The surface this nanobody covers on its target, a putative bacterial nucleotidyltransferase, combines a helix bearing exposed aromatic side chains with a neighbouring β-strand. Acidic residues and a few lysines surround them.

Target sequence: MLCMESLKLPEDYRQDVDTASALLKSEGCGAVYLFGSLVTGHLHKHSDIDIGISGLPEKKFFKVYAKLDDRLTKKVDLVDFDENKDFFALLNSLGEVVKIG

Starting nanobody: DVQLVESGGGLVQAGGSLRLSCAASGFTISSYTTYWGRQAPGKGREWVSGIYPKDDDTAYASSVKGRFTISRDNAKNTLYLQMNNLKPEDTALYYCARPRNGATPSIRGYFAHWGQGTQVTVSS

The two are predicted to dock like this:
């Protein structure tokens, strides 16, 4: 089982990931996940932070995304895993997703 | 068949305005979250603005807030983006989208139905 502590993130990315997780949980997400280059290890200087979520009411999505955009220093891609279950299942089968909240 | 056709792009001087349109067919635009994204040359896709079904609540990326206004005309089944005080960094291919599944958006192309886009070029 991977957790956030087993990922070796650059400090500026770790700070943004922590901020994002706390904000998303405070908005009512049941779970928060990290995927993409931060998990696979193919991180570039300009990599986006790829975040998956579950349990967020759909009508809050854009408002929450806008808050993340305002609060973070890196660009964020936000994906609702309740609406994209096949993608979530694929990431799990590949071991390319980590729950962070 | 879900289709989204953008129009209204063009060349405009910095400080100018454009209004983009997105004609939707194959679905009722007021029943889905719909949104605009953009892609500048050599850059990744960027979310710009979204509008929720039914209550018309809106959200904007920080880079465009206060300058861009998203709206829709349900009778015409059309989404709009009014772009004011344009800057050279707004130069991009602008596309409209709706989620492929469910009601929540994604900037990832394979999670959305989206159009071919309309080019906006802002000269200084």
């Amino acid at each position: 089982m991977l957790c956030m502590e087993s990922l070796k993130l650059p400090e500026d990315y770790r700070q943004d990931v922590d901020t994002a997780s706390a904000l998303l949980k405070s908005e009512g997400c049941g779970a928060v996940y990290l995927f993409g280059s931060l998990v696979t290890g193919h991180l570039h200087k300009h990599s986006d932070i790829d975040i998956g979520i579950s349990g967020l009411p759909e009508k809050k999505f854009f408002k929450v995304y806008a808050k993340l955009d305002d609060r973070l220093t890196k660009k964020v891609d936000l994906v609702d895993f309740d609406e994209n279950k096949d993608f979530f299942a694929l990431l799990n089968s590949l071991g390319e997703v980590v729950k962070i909240g | 068949d879900v289709q989204l056709v953008e129009s209204g792009g063009g060349l405009v001087q910095a400080g100018g305005s454009l209004r983009l349109s997105c004609a939707a067919s194959g679905f009722t635009i007021s029943s889905y979250t719909t949104y605009w994204g953009r892609q500048a040359p050599g850059k990744g896709r960027e979310w710009v603005s979204g509008i929720y079904p039914k209550d018309d609540d809106t959200a904007y990326a920080s880079s465009v807030k206060g300058r861009f206004t998203i709206s829709r005309d349900n009778a015409k089944n059309t989404l709009y983006l009014q772009m004011n005080n344009l800057k050279p960094e707004d130069t991009a291919l602008y596309y409209c989208a709706r989620p492929r599944n469910g009601a929540t958006p994604s900037i990832r192309g394979y999670f959305a139905h989206w159009g071919q886009g309309t080019q906006v070029t802002v000269s200084s």

Residues are numbered sequentially along each chain, not by an antibody scheme. All structures and outcomes here are computed predictions, and none has been measured in the lab.

At the start, the binder's Thr33, Tyr35, Trp47, Tyr52 and Ala59 gather around target Phe62 on the helix, while its CDR3 loop reaches across to the strand around target Asp77 and Val79. Each trial mutates the running best, which is initially this starting design.

## Trial 1: Mutations in CDR2 and CDR3

The first variant is p.Ile51Leu + p.Asp57Thr + p.Gly102Ala + p.Phe111Tyr. Binder Asp57 forms a salt bridge with target Lys63, and Phe111 rests against target Val79, Asn84 and Phe87. Ile51 and Gly102 only graze target Phe62 and Glu83, respectively.

Predicted binding by this variant trails that of the running best, so the starting design stays. The variant cannot be placed reliably on the target. Losing the salt bridge or adding a hydroxyl beside hydrophobic residues could hurt, but neither is tested alone.

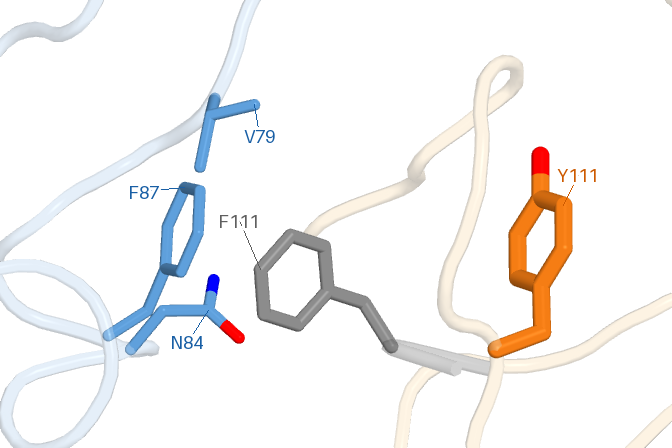
Binder p.Phe111Tyr is overlaid on the earlier pose, with the old side chain gray, the new one orange, and target Val79, Asn84 and Phe87 blue. Throughout, dashed lines are the polar contacts of just the one model drawn; a bond that most other predictions lack is treated as absent in the text.

## Trial 2: Along CDR3

Next comes p.Thr104Ser + p.Pro105Val + p.Ile107Leu + p.Phe111Leu. Binder Thr104 contacts target Phe61, Asp80 and Glu83, Pro105 lies against target Phe61 and Phe62, and Ile107 meets target Tyr65. Phe111 sits by target Val79, Asn84 and Phe87.

Incorporating these mutations is predicted to boost affinity, and the variant becomes the running best. CDR3 now follows the target strand. Val105 touches target Phe62 and Tyr65 and makes a backbone-to-backbone hydrogen bond with target Leu78. Leu107 leans on target Lys75 while its backbone bonds to target Asp77. Ser104 meets target Val79, and Leu111 keeps target Phe87.

Valine has the backbone NH that proline lacks, which plausibly permits the strand pairing, although the gain belongs to the whole set.

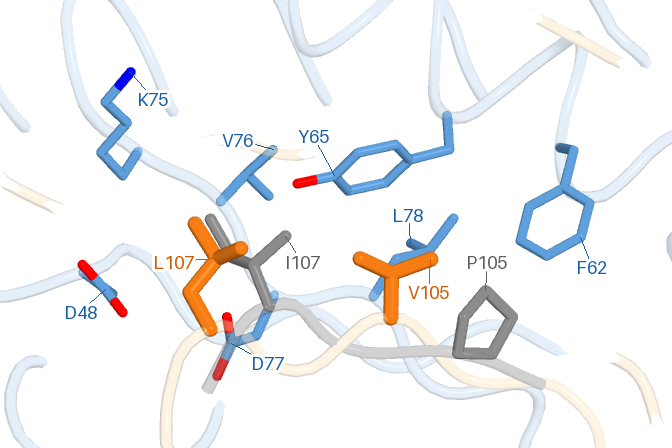
Binder p.Pro105Val + p.Ile107Leu, with the old binder overlaid on the new pose, near target Phe62, Tyr65, Lys75, Asp77 and Leu78.

## Trial 3: Arginine at 105

The mutation p.Val105Arg replaces the binder valine that contacts target Phe62 and Tyr65 and pairs with target Leu78.

Introduced into this binder, it is a major setback for predicted binding and is dropped. No dependable model of the complex emerges. A long, charged side chain probably suits this aromatic patch much less than a compact hydrophobic one.

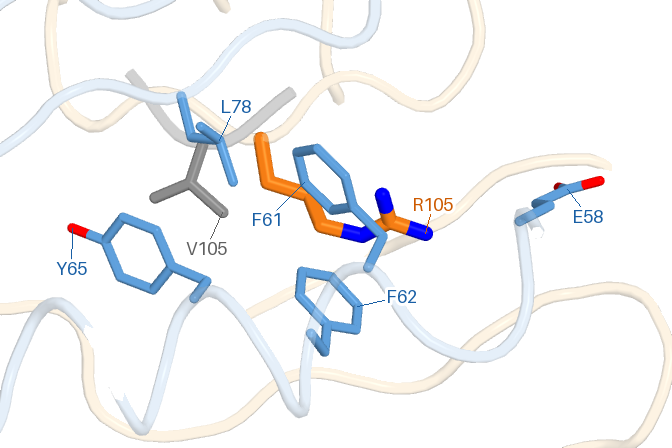
Binder p.Val105Arg, overlaid on the earlier pose, beside target Phe61, Phe62, Tyr65 and Leu78.

## Trial 4: Tyrosine at 103

In p.Ala103Tyr, the outgoing binder alanine touches target Phe61, and its backbone hydrogen-bonds to target Asp80, Glu83 and Asn84.

Modelled binding by this variant resembles that of the running best, so alanine stays. The tyrosine keeps the contact with target Phe61 and the backbone bond to Asp80, lies against target Glu58 and Glu83, and hydrogen-bonds to Glu58. Its backbone no longer bonds to target Glu83 or Asn84, so gains and losses may cancel.

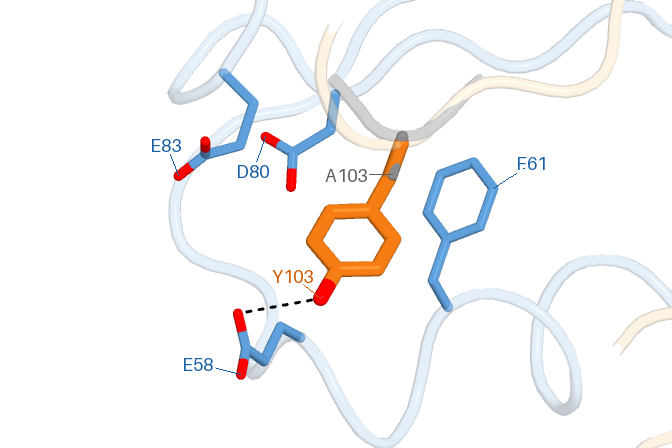
Binder p.Ala103Tyr among target Glu58, Phe61, Asp80 and Glu83.

## Trial 5: Redistributing acidic residues

This trial combines p.Asp57Ile + p.Asn101Tyr + p.Leu107Asp + p.Tyr110Glu. Binder Leu107 engages target Lys75 and Asp77. The others make only glancing contact: Asp57 with target Lys63, Asn101 with target Glu83 and Asn84, and Tyr110 with target Phe35, Asp50 and Phe87.

Incorporating the set is expected to reduce affinity sharply, and it is discarded. Its binding geometry is uncertain, but the new carboxylates at 107 and 110 may be repelled by target Asp77 and Asp50.

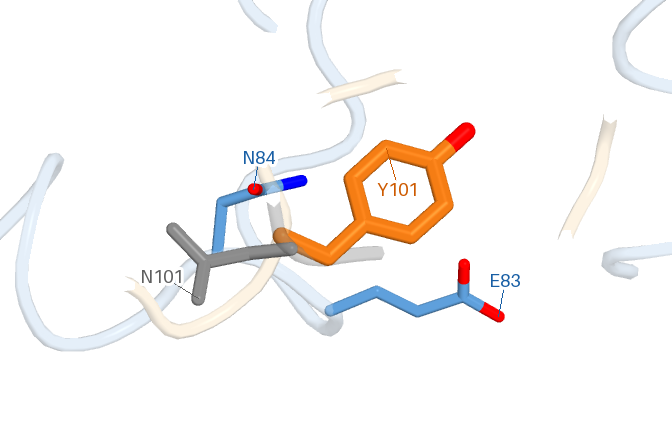
Binder p.Asn101Tyr, overlaid on the earlier pose, near target Glu83 and Asn84.

## Trial 6: Arginine at 111

With p.Leu111Arg, a charged residue replaces the binder leucine resting on target Phe87.

In this binder, the mutation is a predicted improvement for binding and joins the running best. Arg111 lies against target Phe35 and forms salt bridges with target Asp50 and Asp77. Its reach and positive charge probably suit this acidic patch. Farther away, binder Asp55 and Asp57 gain contact with target Lys59, including a salt bridge from Asp55.

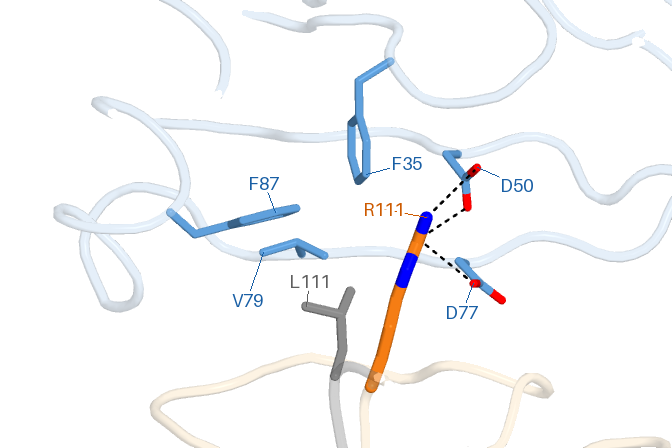
Binder p.Leu111Arg with target Phe35, Asp50, Asp77 and Phe87.

## Trial 7: Lysine at 104

The mutation p.Ser104Lys lengthens the small binder side chain next to target Val79.

Computed binding by this variant falls far behind that of the running best, so serine stays. Lys104 makes salt bridges with target Glu58 and Glu83 and touches target Phe61 and Asp80. However, binder Ala103 loses target Phe61 and its backbone bond to target Asp80, and binder Asp55 no longer packs against target Lys59. The new charge pairs seem to come at the expense of a well-seated loop.

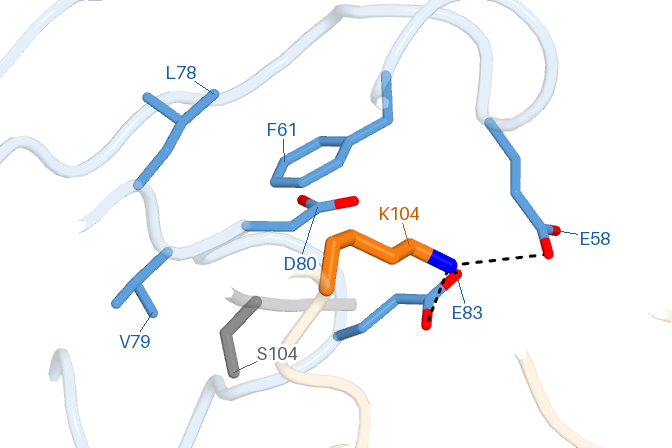
Binder p.Ser104Lys near target Glu58, Phe61, Val79, Asp80 and Glu83.

## Trial 8: Prolines and polar residues

The variant is p.Thr34Asn + p.Ala103Pro + p.Val105Pro + p.Ala112Thr. Binder Ala103 and Val105 contact the aromatic patch and pair with the backbones of target Asp80 and Leu78, respectively. Thr34 skims target Phe62, and Ala112 has no lasting contact.

Together, these mutations are a large setback for modelled binding and are not kept. The bound arrangement is unresolved. Proline cannot donate a backbone hydrogen bond, so disrupted strand pairing is a reasonable suspect.

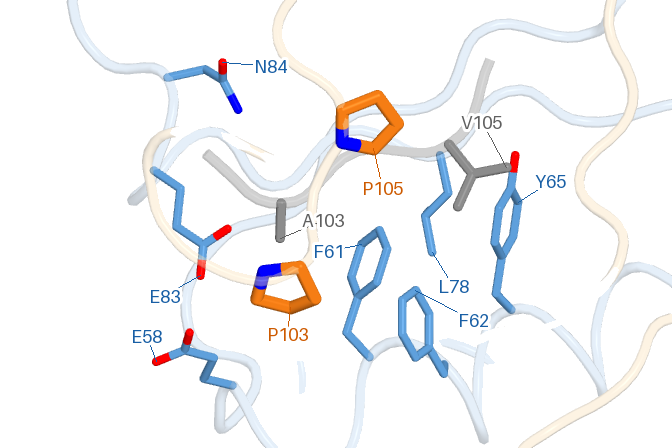
Binder p.Ala103Pro + p.Val105Pro beside target Phe61, Phe62, Tyr65, Leu78 and Glu83.

## Trial 9: Proline at 105

On its own, p.Val105Pro restores the starting residue where binder valine now touches target Phe61, Phe62 and Tyr65 and bonds to target Leu78.

Predicted binding trails the running best by a wide margin, and valine is retained. There is no trustworthy pose to inspect, but this mutation alone is enough to do the damage. The remodelled loop apparently depends on a backbone NH, or a conformation, that proline cannot supply.

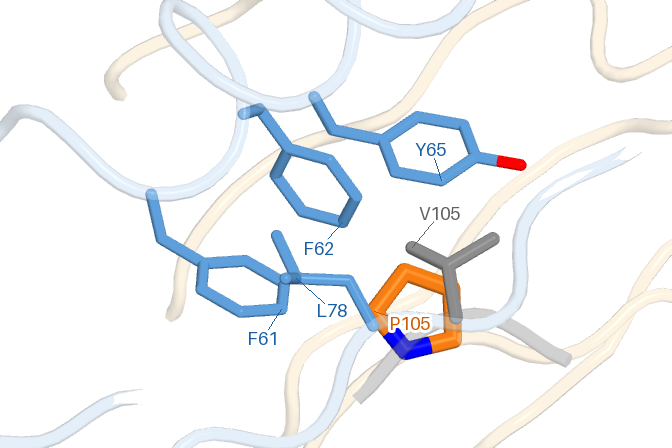
Binder p.Val105Pro, overlaid on the earlier pose, with target Phe61, Phe62, Tyr65 and Leu78.

## Trial 10: Larger side chains

In p.Asp55Gln + p.Ala103Lys + p.Val105Tyr, the outgoing binder Asp55 pairs with target Lys59, while Ala103 and Val105 link the target's strand and aromatic patch.

Incorporating these mutations is predicted to weaken binding greatly, leaving the running best unchanged. The new contacts cannot be assigned. Tyrosine may be too bulky at 105, though the lost salt bridge or added lysine could also matter.

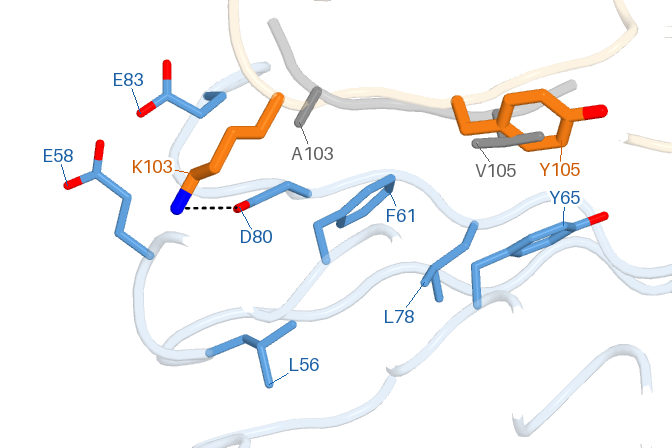
Binder p.Ala103Lys + p.Val105Tyr near target Glu58, Phe61, Tyr65, Leu78 and Asp80.

## Trial 11: Across the three loops

Here the set is p.Thr34Leu + p.Asp55Ser + p.Ala103Pro + p.Val105Pro. Binder Thr34 brushes target Phe62, Asp55 pairs with target Lys59, and Ala103 and Val105 bond to target Asp80 and Leu78.

Introduced together, they are a severe setback for predicted binding and are left behind. No convincing complex is found. Since p.Val105Pro is harmful alone, it could account for the result, which says little about the other mutations.

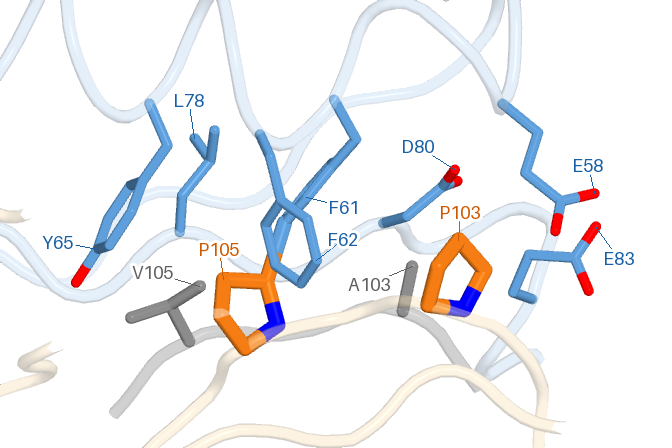
Binder p.Ala103Pro + p.Val105Pro with target Phe61, Phe62, Tyr65, Leu78 and Asp80.

## Trial 12: Three smaller residues, one larger

This variant carries p.Tyr52Ser + p.Asp55Gly + p.Ala103Ile + p.Arg108Ser. Binder Tyr52 and Ala103 both touch target Phe61 and hydrogen-bond to target Glu83. Salt bridges join Asp55 to target Lys59, and Arg108 to target Asp48 and Asp50.

Its computed binding is much like that of the running best, which stays in place. Ser52 only grazes target Phe62, Gly55 loses steady contact, and Ser108 hydrogen-bonds to target Asp77. Ile103 spreads over target Glu58, Phe61, Asp80 and Glu83, keeping its backbone bond to Asp80.

Elsewhere, binder Asp57 gains bonds to the backbone of target Phe61 and Phe62, while Gly102 loses its bonds to target Glu83 and Asn84. Either the new contacts compensate, or the lost ones contribute little.

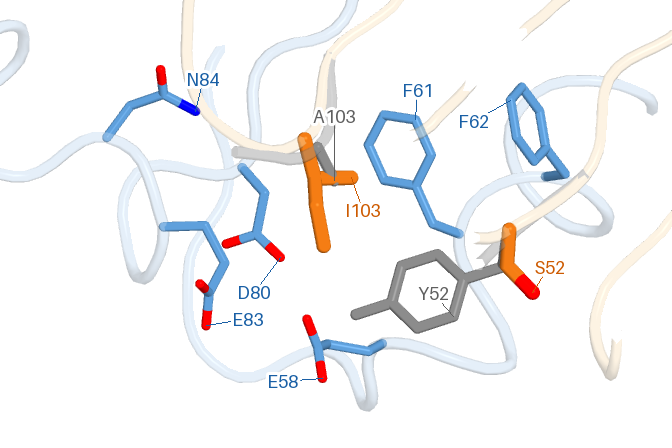
Binder p.Tyr52Ser + p.Ala103Ile among target Glu58, Phe61, Phe62, Asp80 and Glu83.

## Trial 13: Tryptophans in CDR2

Next is p.Thr34Ser + p.Asp55Trp + p.Ala59Trp + p.Ala103Lys. Binder Ala59 sits against target Phe62, which Thr34 lightly touches. Asp55 pairs with target Lys59, and Ala103 engages target Phe61 and Asp80.

Incorporating this set is expected to cut affinity steeply, so it is dropped. With no reliable structure the cause is open, but tryptophan at 59 may overcrowd the space around target Phe62.

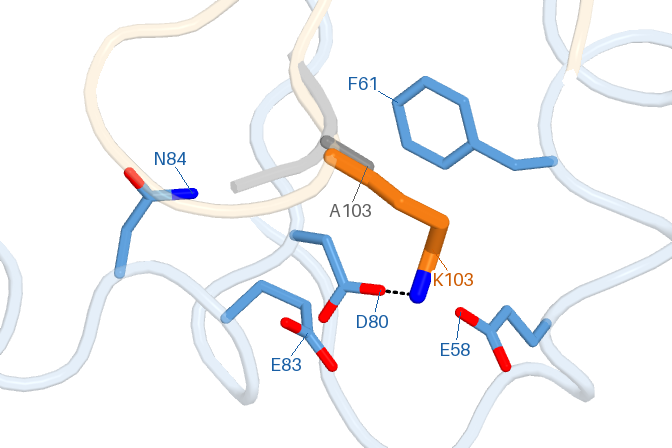
Binder p.Ala103Lys beside target Glu58, Phe61, Asp80, Glu83 and Asn84.

## Trial 14: Positions 50, 55 and 106

In p.Gly50Val + p.Asp55Arg + p.Ser106Asn, binder Gly50 starts at the fringe of target Phe62, Asp55 pairs with target Lys59, and Ser106 hydrogen-bonds to target Asp77.

In this binder, the combination is a major predicted setback and is not adopted. Its placement is uncertain. Arginine could repel target Lys59, valine could crowd target Phe62, and asparagine might not reproduce serine's hydrogen bond.

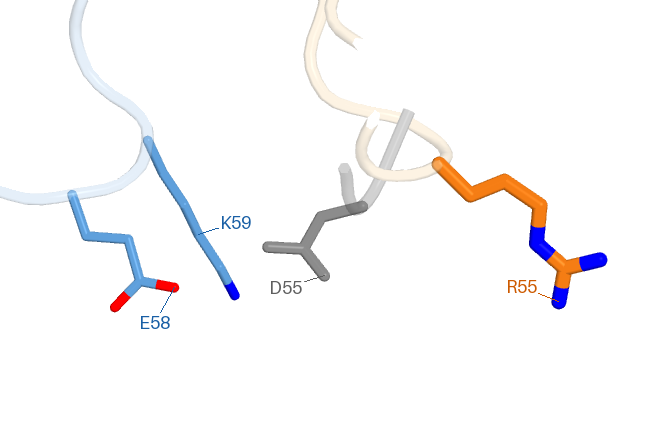
Binder p.Asp55Arg, overlaid on the earlier pose, near target Glu58 and Lys59.

## Trial 15: The middle of CDR3

The set p.Ser104Asn + p.Ser106Gly + p.Arg108His alters binder Ser104 beside target Val79, Ser106 bonded to target Asp77, and Arg108 paired with target Asp48 and Asp50.

Modelled binding lags far behind that of the running best, which is retained. No clear binding mode emerges. Glycine removes a hydroxyl and histidine is mostly uncharged at neutral pH, so the loop may lose its hold on the acidic patch.

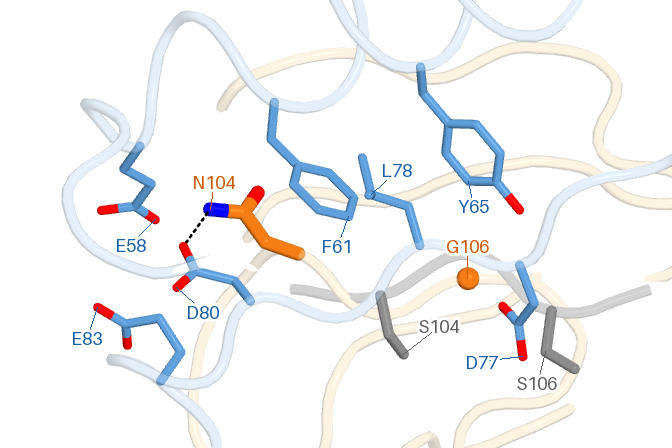
Binder p.Ser104Asn + p.Ser106Gly with target Phe61, Asp77, Leu78 and Asp80.

## Trial 16: Arginines at 104 and 106

With p.Thr34Ser + p.Ser104Arg + p.Ser106Arg, the binder exchanges a threonine grazing target Phe62 and the serines contacting target Val79 and Asp77.

Incorporating these mutations is predicted to lower affinity drastically, and none is kept. The contacts remain unresolved. Although the nearby target surface is acidic, arginines may be too large for a segment lying so close to the strand, echoing lysine at 104.

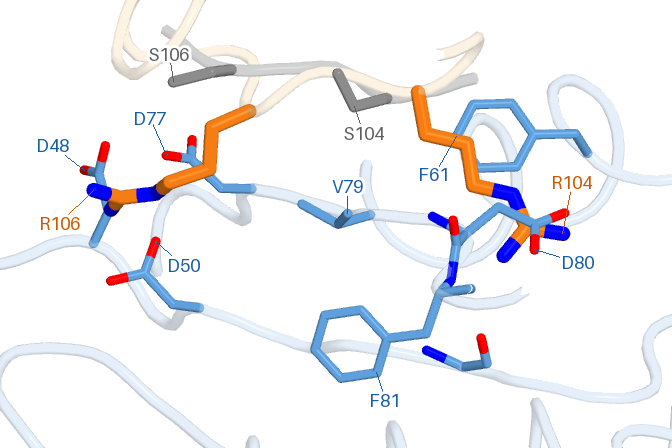
Binder p.Ser104Arg + p.Ser106Arg, overlaid on the earlier pose, near target Asp48, Asp50, Asp77, Val79 and Asp80.

## Trial 17: Methionine at 103

The mutation p.Ala103Met replaces the binder alanine that touches target Phe61 and bonds through its backbone to target Asp80, Glu83 and Asn84.

Introduced here, it is a setback for computed binding, so alanine stays. Met103 contacts target Glu58, Phe61, Asp80 and Glu83, but both it and binder Gly102 lose backbone bonds to Glu83. Binder Asp55 and Asp57 also lose their packing against target Lys59. The contacts do not fully explain the result, since tyrosine and isoleucine at 103 show similar trade-offs in neutral variants.

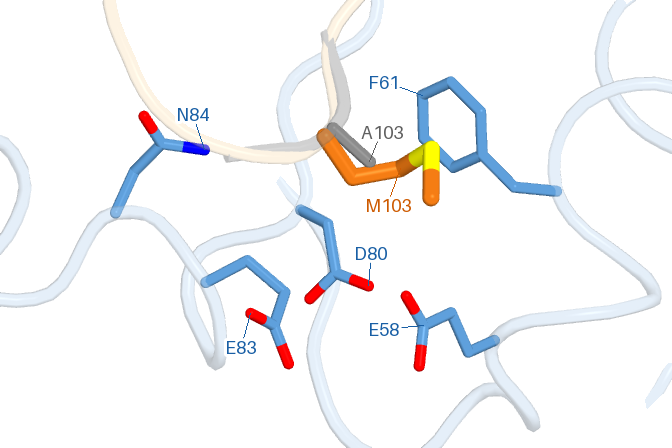
Binder p.Ala103Met among target Glu58, Phe61, Asp80, Glu83 and Asn84.

## Trial 18: CDR2 and the flanks of CDR3

This variant is p.Tyr52Asn + p.Arg100Ile + p.Ala112His. Binder Tyr52 rests on target Phe61 and hydrogen-bonds to target Glu83. Neither Arg100 nor Ala112 consistently touches the target.

Predicted binding by this variant far surpasses that of the running best, which it replaces. Asn52 hydrogen-bonds to the backbone of target Lys59, while Ile100 and His112 still lack steady contacts. Binder Arg111 gains target Phe87 but loses its salt bridge to target Asp50. Asp55 loses its salt bridge to target Lys59, and Val105 its contact with target Phe61.

The shorter asparagine may fit better against the helix, and the other mutations may help shape CDR3. None is isolated, and the contacts alone do not explain so large a gain.

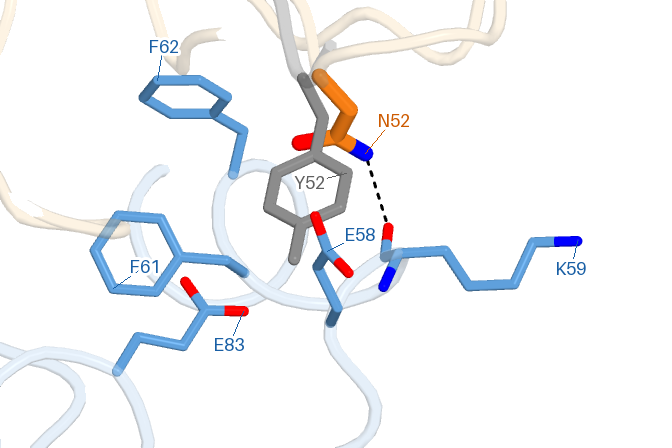
Binder p.Tyr52Asn near target Glu58, Lys59, Phe61, Phe62 and Glu83.

## What this target wants

The overall best design comes from trial 18 and is predicted to bind far better than the start. It carries p.Tyr52Asn + p.Arg100Ile + p.Thr104Ser + p.Pro105Val + p.Ile107Leu + p.Phe111Arg + p.Ala112His.

Final sequence: DVQLVESGGGLVQAGGSLRLSCAASGFTISSYTTYWGRQAPGKGREWVSGINPKDDDTAYASSVKGRFTISRDNAKNTLYLQMNNLKPEDTALYYCARPINGASVSLRGYRHHWGQGTQVTVSS

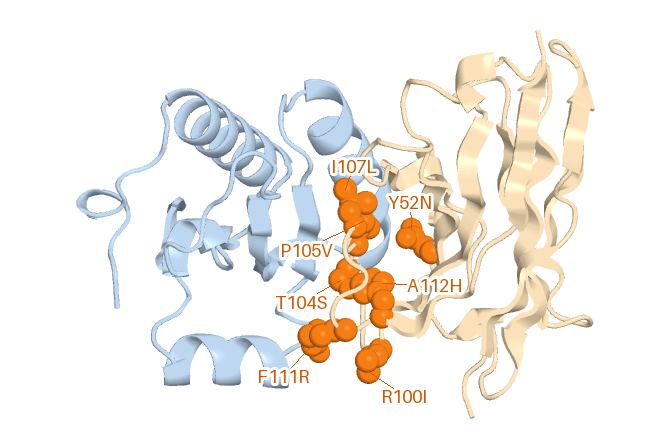
The whole final complex, with the target pale blue, the binder pale orange, and side chains that differ from the start as orange spheres.

The predictions favor a binder that covers the aromatic helix while pairing with the adjacent strand. Binder Thr33, Tyr35, Trp47 and Ala59 surround target Phe62. The backbones of binder Gly102, Ala103, Val105 and Leu107 bond to target Glu83, Asp80, Leu78 and Asp77, respectively.

Along that loop, the favored side chains are compact: hydrophobic valine at 105, small serine at 104, and a serine at 106 that bonds to target Asp77. Alanine suffices at 103, where extra bulk brings no predicted gain. Toward the acidic patch, arginine is favored over leucine at 111, although Arg108 supplies the final salt bridge to target Asp50. Asn52, Ile100 and His112 are supported as a group.

The predictions argue most directly against proline or arginine at 105 in the remodelled loop, lysine at 104 and, less strongly, methionine at 103. Combined mutations also caution against acids at 107 and 110 and bulk near target Phe62. On this surface, they favor preserving CDR3's backbone pairing over adding a salt bridge that disturbs it.